Interviewer: The target is a RidA family protein from Chloroflexota: MAQKKVINPRSLPQLGLPLSPGIRMGNLVFVSGIVARPDPATGQWEPDIRAQVRSCLENIRTILEEGGTSLGHVVSVTSYLKDRRFFDAYNGVYREFFPADPPARTTVQAELMRPEILVEISCIAAVPPQGA

The starting binder is an antibody Fv: VH: QVQLQQSGAEVKKPGESLKISCKGSGYSFTRSWIGWVRQMPGKGLEWMGIIYPSSEYKRYSPSFQGQVTISADKSISTAYMQWSSLKASDTAMYYCARYGSRRRRIGGKIIDTLTQIWGQGTMVTVSS VL: DIQMTQSPSTLSASVGDRVTITCRASQSVYGYLAWYQQKPGKAPKLLIYQATNLSSGVPSRFSGSESGTEFTLTISSLQPDDFATYYCQQAGYGGITFGQGTKLEIK

Folding the sequences together gives this model.
């Protein structure tokens, strides 16, 4: 029976919230809703949707790699955009991270937990067999 | 090489308007935060507000909300602070600062490079 | 707004001394704490960002640490150039807030 394993990369902020950035269970990794990293100098989220999508997906990549997988093995993505008018800009950055055989995806407009956050993304990835 | 050049010292009377400037060179003006800091004579540093010039997104300190206007003209790489009606209590040194950072992924590690540049300050004196 | 309390307000020390300046935040700042040095008539200079990271060009005798909401700036062996006023600054909660400053004077 597979056991739940927490994935919490030390390179990501340690926020003390009751969540794990990632959970590995068997051959699957579940990634929490992930947002962009605030600017380390100002503590502010860059007010640019492309910058936030890029930061968010880079954070997700870090979590997946710590969990033994990669963006290429993502099977399901759920994305929350503050404004539906960001969709084209979001897709532009998104395809840089998922250039081939993109995962299943849902994208909706939603109010996020802080007004400065423009995007939040969650995903599920498969872990390839060892040596595959 | 990277510089912020602030406008010259100002001597004003109460009730007058004023616009001071902070001109950037040697870096991407529109991809950095510009912050404003007040230092009253003999006192510490007070953050007034911050702007991201490319989007004109700005945030003020609660103590300065409605007291000043922060703006930018990205075509000439310049940020501004403006008073519609000066008070004697506005007598202070005013600094602008550029806050910039770059996150790189090198060898599987995330490395932040942070560069912060300050202008030389603009002394504003408001007296009857 | 979050309050940043620096101690001491004034510190007298000699060249070669190890000194520590403390800054306490009233709430979590999520590690977004910076330290600045300011000399009379000059703009502030960034020393430390994100509590522990040395800014480019800052001598290694400067270091920062974090424990909960308490932050320290340490100068391991004072040099003549280090006599100045030091400020902490948070950027992790609703805005940017400076501490009131610590003046480091020659004994």
């Amino acid at each position: 029976m597979a056991q739940k394993k927490v994935i919490n990369p030390r390179s990501l902020p340690q926020l003390g919230l009751p969540l794990s950035p990632g959970i590995r269970m068997g051959n699957l990794v579940f990634v929490s809703g992930i947002v962009a990293r605030p600017d380390p100098a100002t503590g502010q989220w860059e007010p640019d949707i492309r910058a936030q999508v890029r930061s968010c997906l880079e954070n997700i990549r870090t979590i997946l790699e710590e969990g033994g997988t990669s963006l290429g093995h993502v099977v399901s993505v759920t994305s929350y955009l503050k404004d539906r008018r960001f969709f084209d800009a979001y897709n532009g950055v998104y395809r840089e991270f998922f250039p081939a055989d993109p995962p299943a995806r849902t994208t909706v407009q939603a109010e996020l937990m802080r007004p400065e956050i423009l995007v939040e993304i969650s995903c599920i990835a498969a872990v390839p067999p060892q040596g595959a | 090489q990277v510089q912020l050049q602030q406008s010259g010292a100002e001597v004003k009377k109460p009730g007058e308007s004023l616009k001071i400037s902070c001109k950037g060179s040697g870096y991407s003006f529109t991809r950095s935060w510009i912050g404003w800091v007040r230092q009253m004579p003999g006192k510490g540093l007070e953050w007034m507000g911050i702007i991201y010039p490319s989007s004109e997104y700005k945030r003020y300190s609660p103590s300065f909300q409605g007291q000043v206007t922060i703006s930018a003209d990205k075509s000439i790489s310049t940020a501004y602070m403006q008073w519609s009606s000066l008070k004697a209590s506005d007598t202070a040194m005013y600094y602008c600062a550029r806050y910039g950072s770059r996150r790189r992924r090198i060898g599987g590690k995330i490395i932040d490079t942070l560069t912060q540049i300050w202008g030389q300050g603009t002394m504003v004196t408001v007296s009857s | 707004d979050i309050q940043m309390t620096q101690s001491p307000s004034t510190l007298s020390a000699s060249v070669g001394d190890r000194v520590t300046i403390t800054c306490r935040a009233s709430q979590s700042v999520y590690g977004y704490l910076a330290w600045y040095q300011q000399k009379p008539g000059k703009a502030p200079k960034l020393l430390i960002y994100q509590a522990t990271n040395l800014s480019s060009g800052v001598p290694s005798r400067f270091s920062g640490s974090e424990s909960g909401t308490e932050f320290t700036l340490t100068i391991s062996s004072l040099q003549p150039d280090d006599f100045a006023t030091y400020y902490c600054q948070q950027a992790g909660y609703g805005g940017i807030t400076f501490g009131q400053g610590t003046k480091l004077e020659i004994k």

Where does it sit?

Designer: Mainly over the target loop from R37 to P47, with CDR-H3 reaching a helix at N59 and E65. Structures and outcomes here are all computed, not measured. Numbering is sequential along each chain; binder residues are marked VH or VL, and the rest are the target's.

Interviewer: Would you expect VH Y to H at position 57, with VL Y to A at 30, to help engagement?

Designer: No, predicted engagement seems unaffected, so neither is kept. VH H57 rests on P47 as tyrosine does, while VL A30 trades packing against L15 for a light brush with Q14 and L15. Neither tyrosine seems essential.

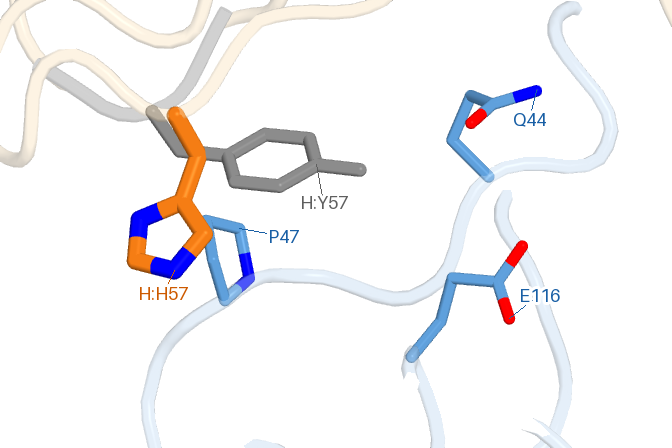
VH Y to H at position 57 near Q44, P47 and E116, with the old side chain gray, the new orange and target residues blue. In every panel, a dashed line is a polar contact in that particular model; some don't hold up in repeat predictions, and the text doesn't count them.

Interviewer: Which way does affinity move with VH Y to F at position 52, VH S to E at 101 and VL A to G at 91?

Designer: Downward, in the prediction, with no reliable placement to inspect. Phenylalanine lacks the hydroxyl for VH Y52's hydrogen bond to E46. Glutamate may repel D39, which VH S101 hydrogen-bonds, and glycine removes the methyl against T42. Any could contribute.

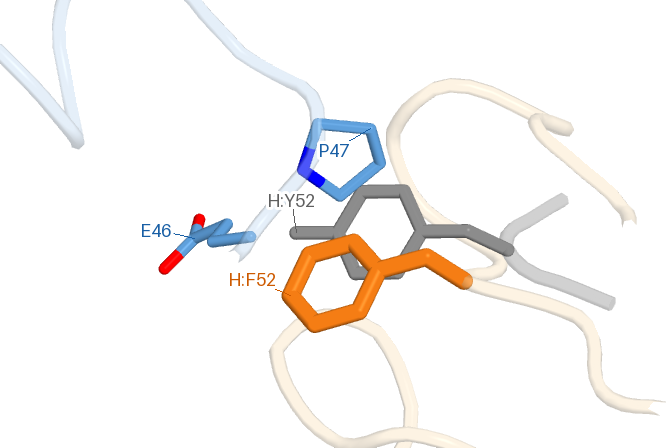
VH Y to F at position 52, beside E46 and P47.

Interviewer: Does a variant with VH L to I at position 114, VL A to N at 91 and VL G to T at 95 outperform the running best?

Designer: Yes, it is predicted to, and all three carry forward. VH I114 covers P40 as well as A41. VL N91 keeps the T42 contact, reaches G43 and hydrogen-bonds to A41's backbone, a natural partner for an amide. VL T95 makes no lasting contact, and VL Y32 loosens from P38. Closer fit around the loop may explain the gain.

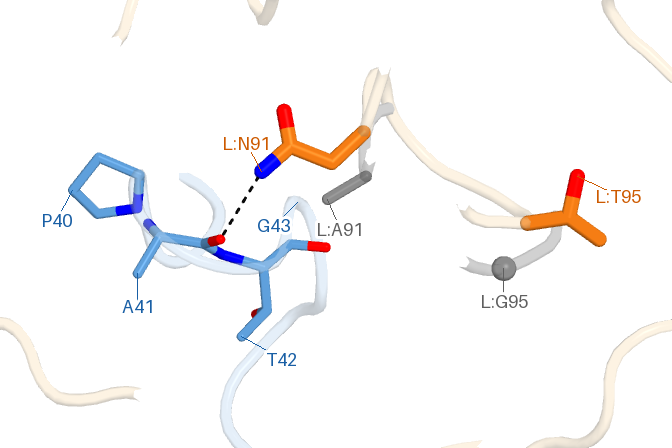
VL A to N at position 91 and G to T at 95, with P40 through G43.

Interviewer: Suppose VH R to D at position 103 and VH I to Y at 114 were introduced. What would happen?

Designer: Predicted binding would weaken sharply, leaving no trustworthy pose. Aspartate looks suited to neighbouring R37, but gives up the long side chain that lies along it. Tyrosine may also crowd P40 and A41.

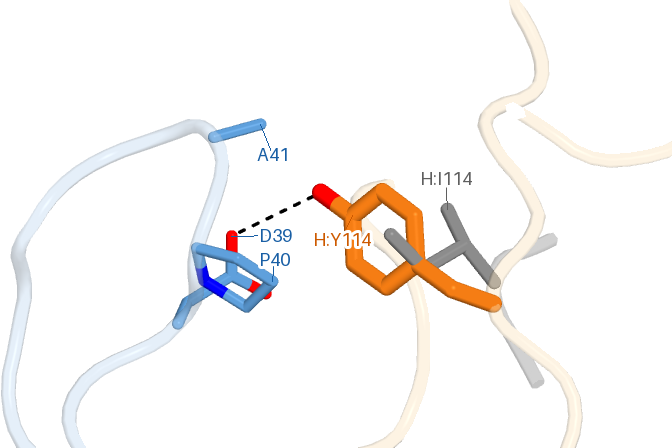
VH I to Y at position 114, near D39, P40 and A41.

Interviewer: Are VH Y to A at position 52 and VH Y to F at 99 tolerated?

Designer: No, much predicted affinity is lost, and the placement becomes uncertain. Alanine removes the ring against E46 and P47 and the hydrogen bond to E46. Phenylalanine removes a hydroxyl from the residue touching A41 and T42. Their effects can't be separated.

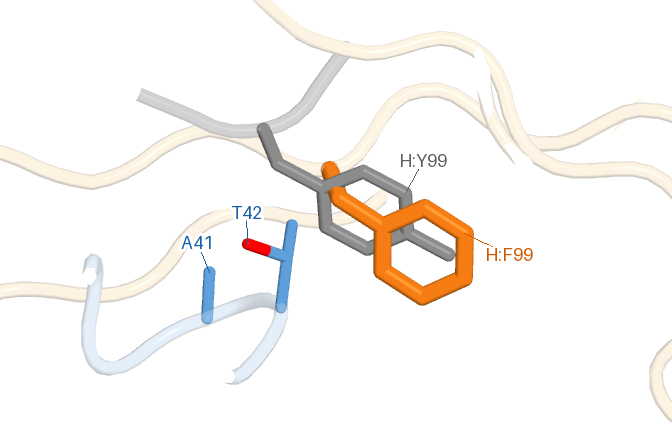
VH Y to F at position 99, beside A41 and T42.

Interviewer: How would VH Y to G at position 52 and VH S to T at 55 change engagement?

Designer: They greatly weaken modelled engagement, again without a dependable pose. VH S55 only grazes P47, so I suspect the lost tyrosine more, though the trial doesn't isolate it.

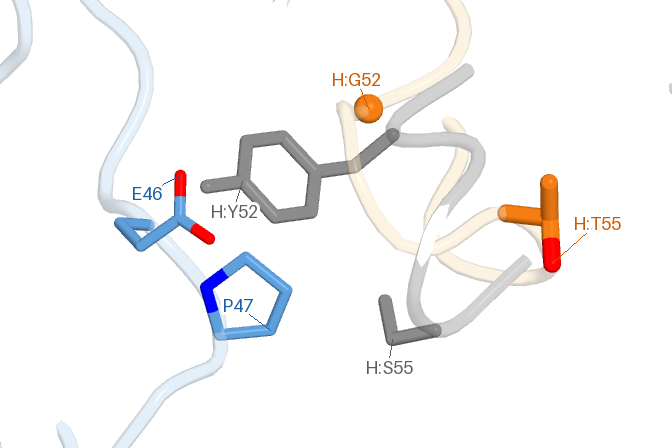
VH Y to G at position 52 and S to T at 55, near E46 and P47.

Interviewer: Would you expect VL V to I at position 29 and VL G to F at 92 to help?

Designer: Yes, they should help predicted binding, and both are kept. Neither original residue holds the target, and afterwards only VL F92 skims L15. However, VL Y30 gains Q14 and G16, and VL N91 adds a hydrogen bond to P40's backbone. The benefit may come from repositioning these binder loops.

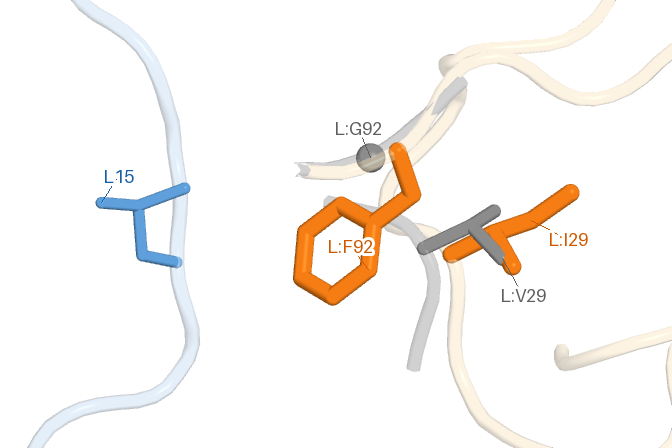
VL G to F at position 92 and V to I at 29, with L15.

Interviewer: Where does affinity go with VL Y to W at position 32 and VL Y to L at 93?

Designer: Upward, as computed, giving a new running best. Where tyrosine hardly reaches P13 and P38, VL W32 lies against both, plus P40 and G43, and hydrogen-bonds to Q14's backbone. Broad aromatic rings generally suit prolines. VL L93 retains the contacts with W45 and R114, including its backbone hydrogen bond to R114. It and VL Y30 release L15, which VL F92 now covers. VH R103 also gains a bond to S11's backbone.

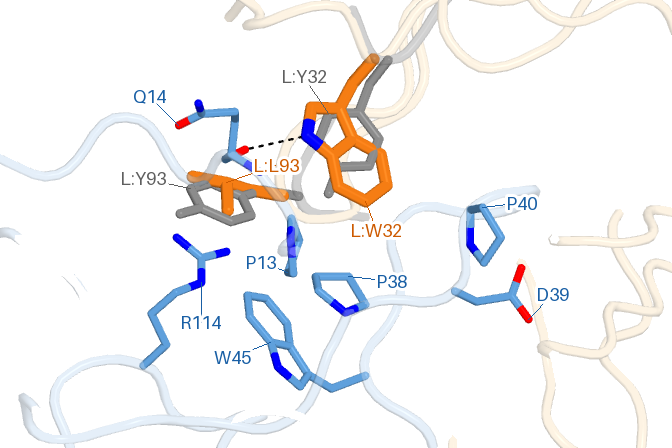
VL Y to W at position 32 and Y to L at 93, among P13, Q14, P38, P40, W45 and R114.

Interviewer: Does combining VH Y to L at position 99, VH R to W at 103 and VH I to Q at 114 beat the running best?

Designer: No, it is predicted to underperform. VH L99 keeps T42 but loses A41. VH W103 stays against R37 without the charge repulsion, but drops the S11 bond. Polar VH Q114 leaves P40 and scarcely meets A41. Thinner nonpolar cover of the loop is a plausible cause.

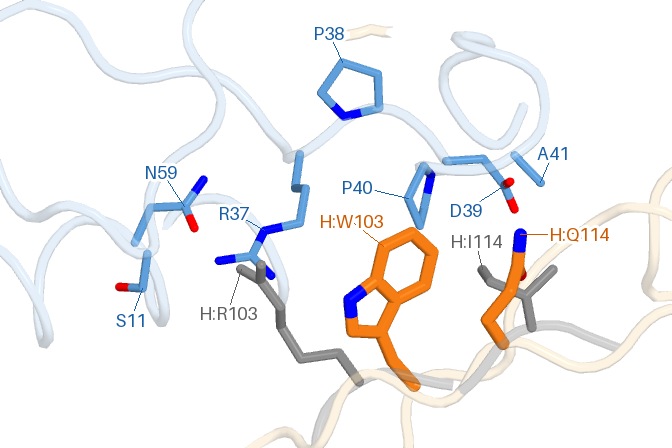
VH R to W at position 103 and I to Q at 114, near S11, R37, P40 and A41.

Interviewer: Suppose we introduce VH I to Y at position 50, VH D to I at 112 and VL Y to Q at 30?

Designer: Modelled binding would probably weaken. VH Y50 keeps isoleucine's partners, T42 and Q44. VH I112 exchanges the R37 salt bridge for contact with P40, and VL Q30 loses the close fit against Q14 and G16. VH R59 also loses its salt bridge to E116. New hydrogen bonds elsewhere, to D39 and Q44, apparently don't compensate.

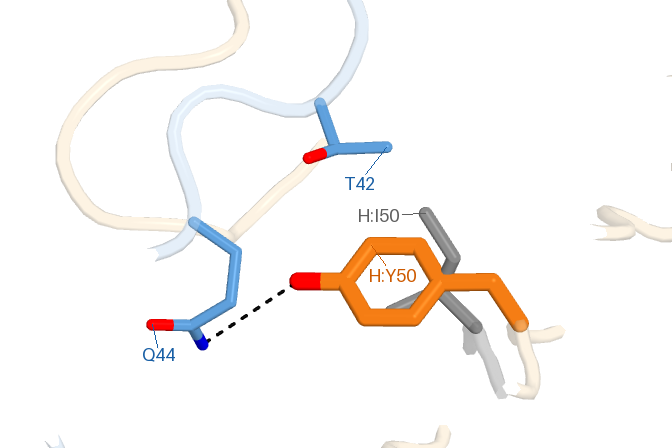
VH I to Y at position 50, beside T42 and Q44.

Interviewer: Can the binder tolerate VL N to S at position 91 and VL L to G at 93?

Designer: No, predicted affinity falls steeply. VL S91 still touches T42 but loses the bonds to the P40 and A41 backbone. VL G93 keeps its backbone bond to R114, yet has no side chain to lay against W45 and R114. Both positions lose bulk, probably leaving gaps.

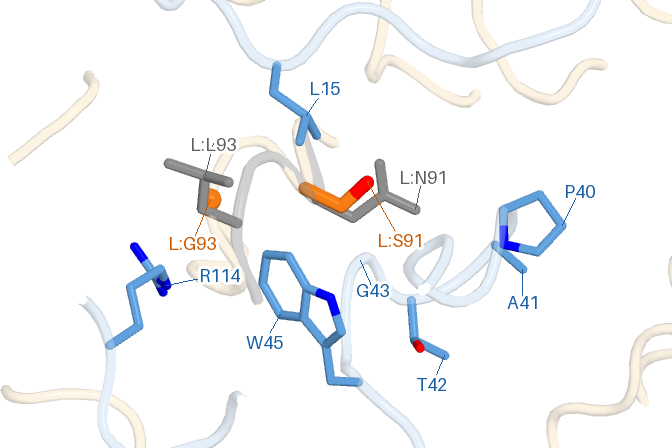
VL N to S at position 91 and L to G at 93, near P40, A41, T42, W45 and R114.

Interviewer: How would VH D to N at position 112 and VL N to V at 91 affect engagement?

Designer: Predicted engagement is about unchanged, and the running best stands. The R37 salt bridge disappears, as do VL N91's hydrogen bonds, while VL V91 nestles against A41, T42 and G43. Those polar links appear dispensable here, perhaps because valine fits snugly.

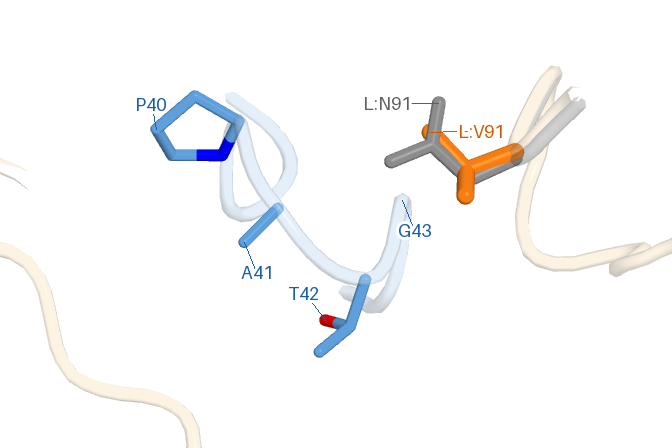
VL N to V at position 91, with P40 through G43.

Interviewer: Would you expect VH Y to A at position 52 and VH I to K at 110 to help?

Designer: No, they should hinder predicted engagement. VH K110 leaves S11 to form a salt bridge and a hydrogen bond with E58. VH A52 still touches P47 but loses E46 entirely, which may outweigh the new charge pair.

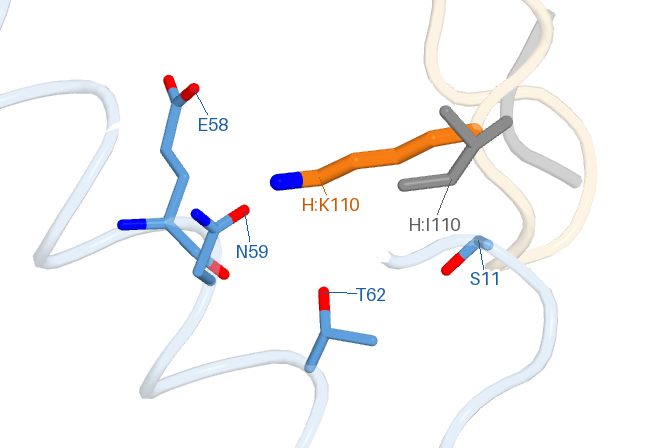
VH I to K at position 110, near S11, E58, N59 and T62.

Interviewer: Which way does affinity move with VH Y to S at position 57, VL N to Q at 91 and VL L to W at 93?

Designer: Downward, by prediction. VH S57 keeps P47, and VL W93 adds L15 and L17. But the longer VL Q91 loses the bond to P40, and VL W32 slips off that proline. The extra bulk may disturb the fit.

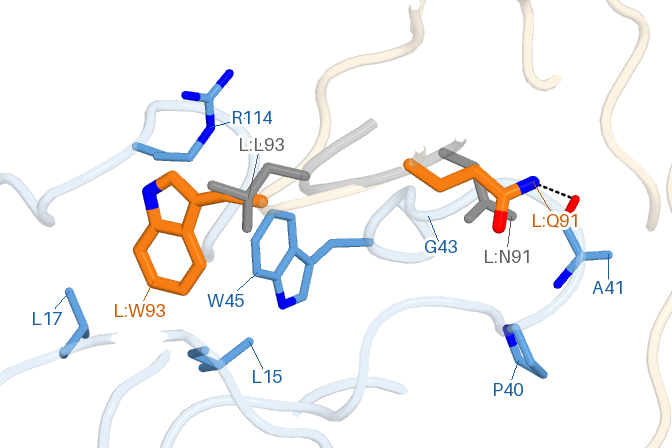
VL L to W at position 93 and N to Q at 91, near L15, L17, P40, A41, W45 and R114.

Interviewer: Does VL N to W at position 91, with VL G to L at 94, outperform the running best?

Designer: No, its computed binding is weaker. VL W91 retains T42 but not the bonds to P40 and A41. VL L94 touches Q44, W45 and E116, yet loses glycine's backbone hydrogen bonds to G43 and Q44. Glycine's small size probably permits that close approach.

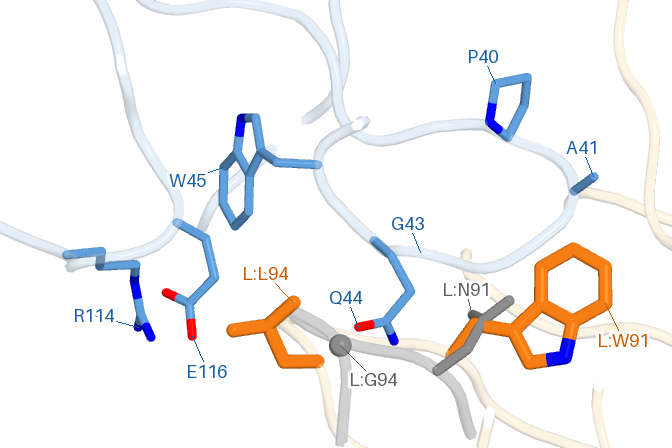
VL G to L at position 94 and N to W at 91, near P40, A41, G43, Q44, W45 and E116.

Interviewer: Suppose VH T to A at position 30 and VH Q to I at 116 were introduced?

Designer: Predicted binding would likely improve, so both are kept. Neither position holds the target before or after. VH S55 settles against P47, but the contacts don't really explain the gain.

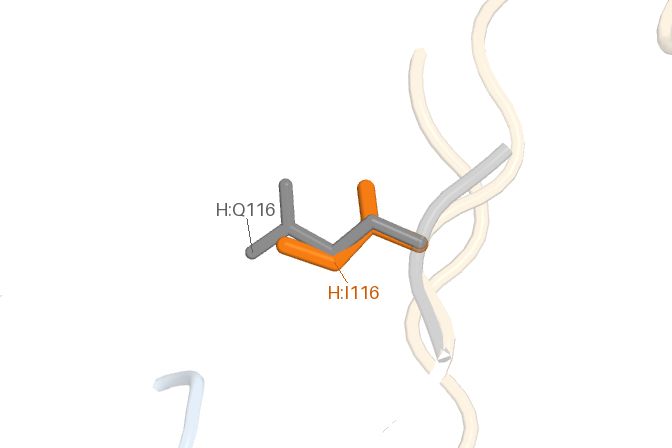
VH Q to I at position 116, with no target residue close enough to draw.

Interviewer: Which design is best overall?

Designer: That last one, predicted to bind far better than the start, with a confidently modelled interface: VH: QVQLQQSGAEVKKPGESLKISCKGSGYSFARSWIGWVRQMPGKGLEWMGIIYPSSEYKRYSPSFQGQVTISADKSISTAYMQWSSLKASDTAMYYCARYGSRRRRIGGKIIDTITIIWGQGTMVTVSS VL: DIQMTQSPSTLSASVGDRVTITCRASQSIYGWLAWYQQKPGKAPKLLIYQATNLSSGVPSRFSGSESGTEFTLTISSLQPDDFATYYCQQNFLGTITFGQGTKLEIK

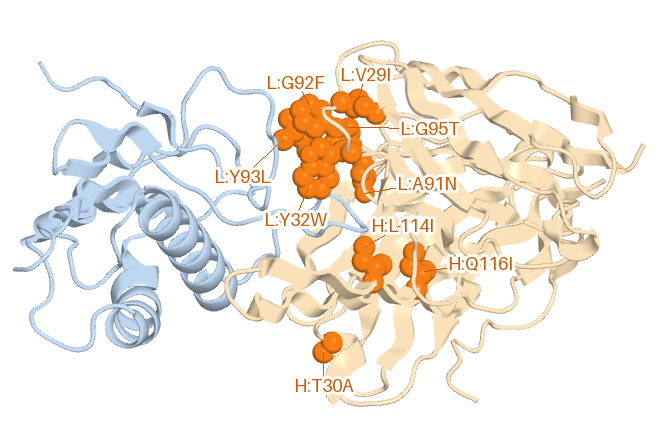
The final complex, target pale blue and binder pale orange, with side chains that differ from the start as orange spheres.

Interviewer: What does this target want from a binder?

Designer: The predictions favor a close fit around its R37 to P47 loop, though substitutions come in groups, so individual roles are inferred. In VH, they favor Y52 against E46 and P47, small polar S101 at D39, and nonpolar I114 over P40 and A41. VH W33, I50 and Y99 surround T42, while VH R59 and R105 pair with E116 and E65.

In VL, they favor W32 against the prolines, F92 at L15, L93 against W45 and R114, and G94 for backbone hydrogen bonding. VL position 91 suits a compact asparagine or valine.

They disfavor replacing VH Y52 or R103, putting tyrosine or glutamine at VH 114, stripping the side chain from VL 93, or crowding VL 91 and 94. An added salt bridge or a larger side chain doesn't guarantee a predicted gain.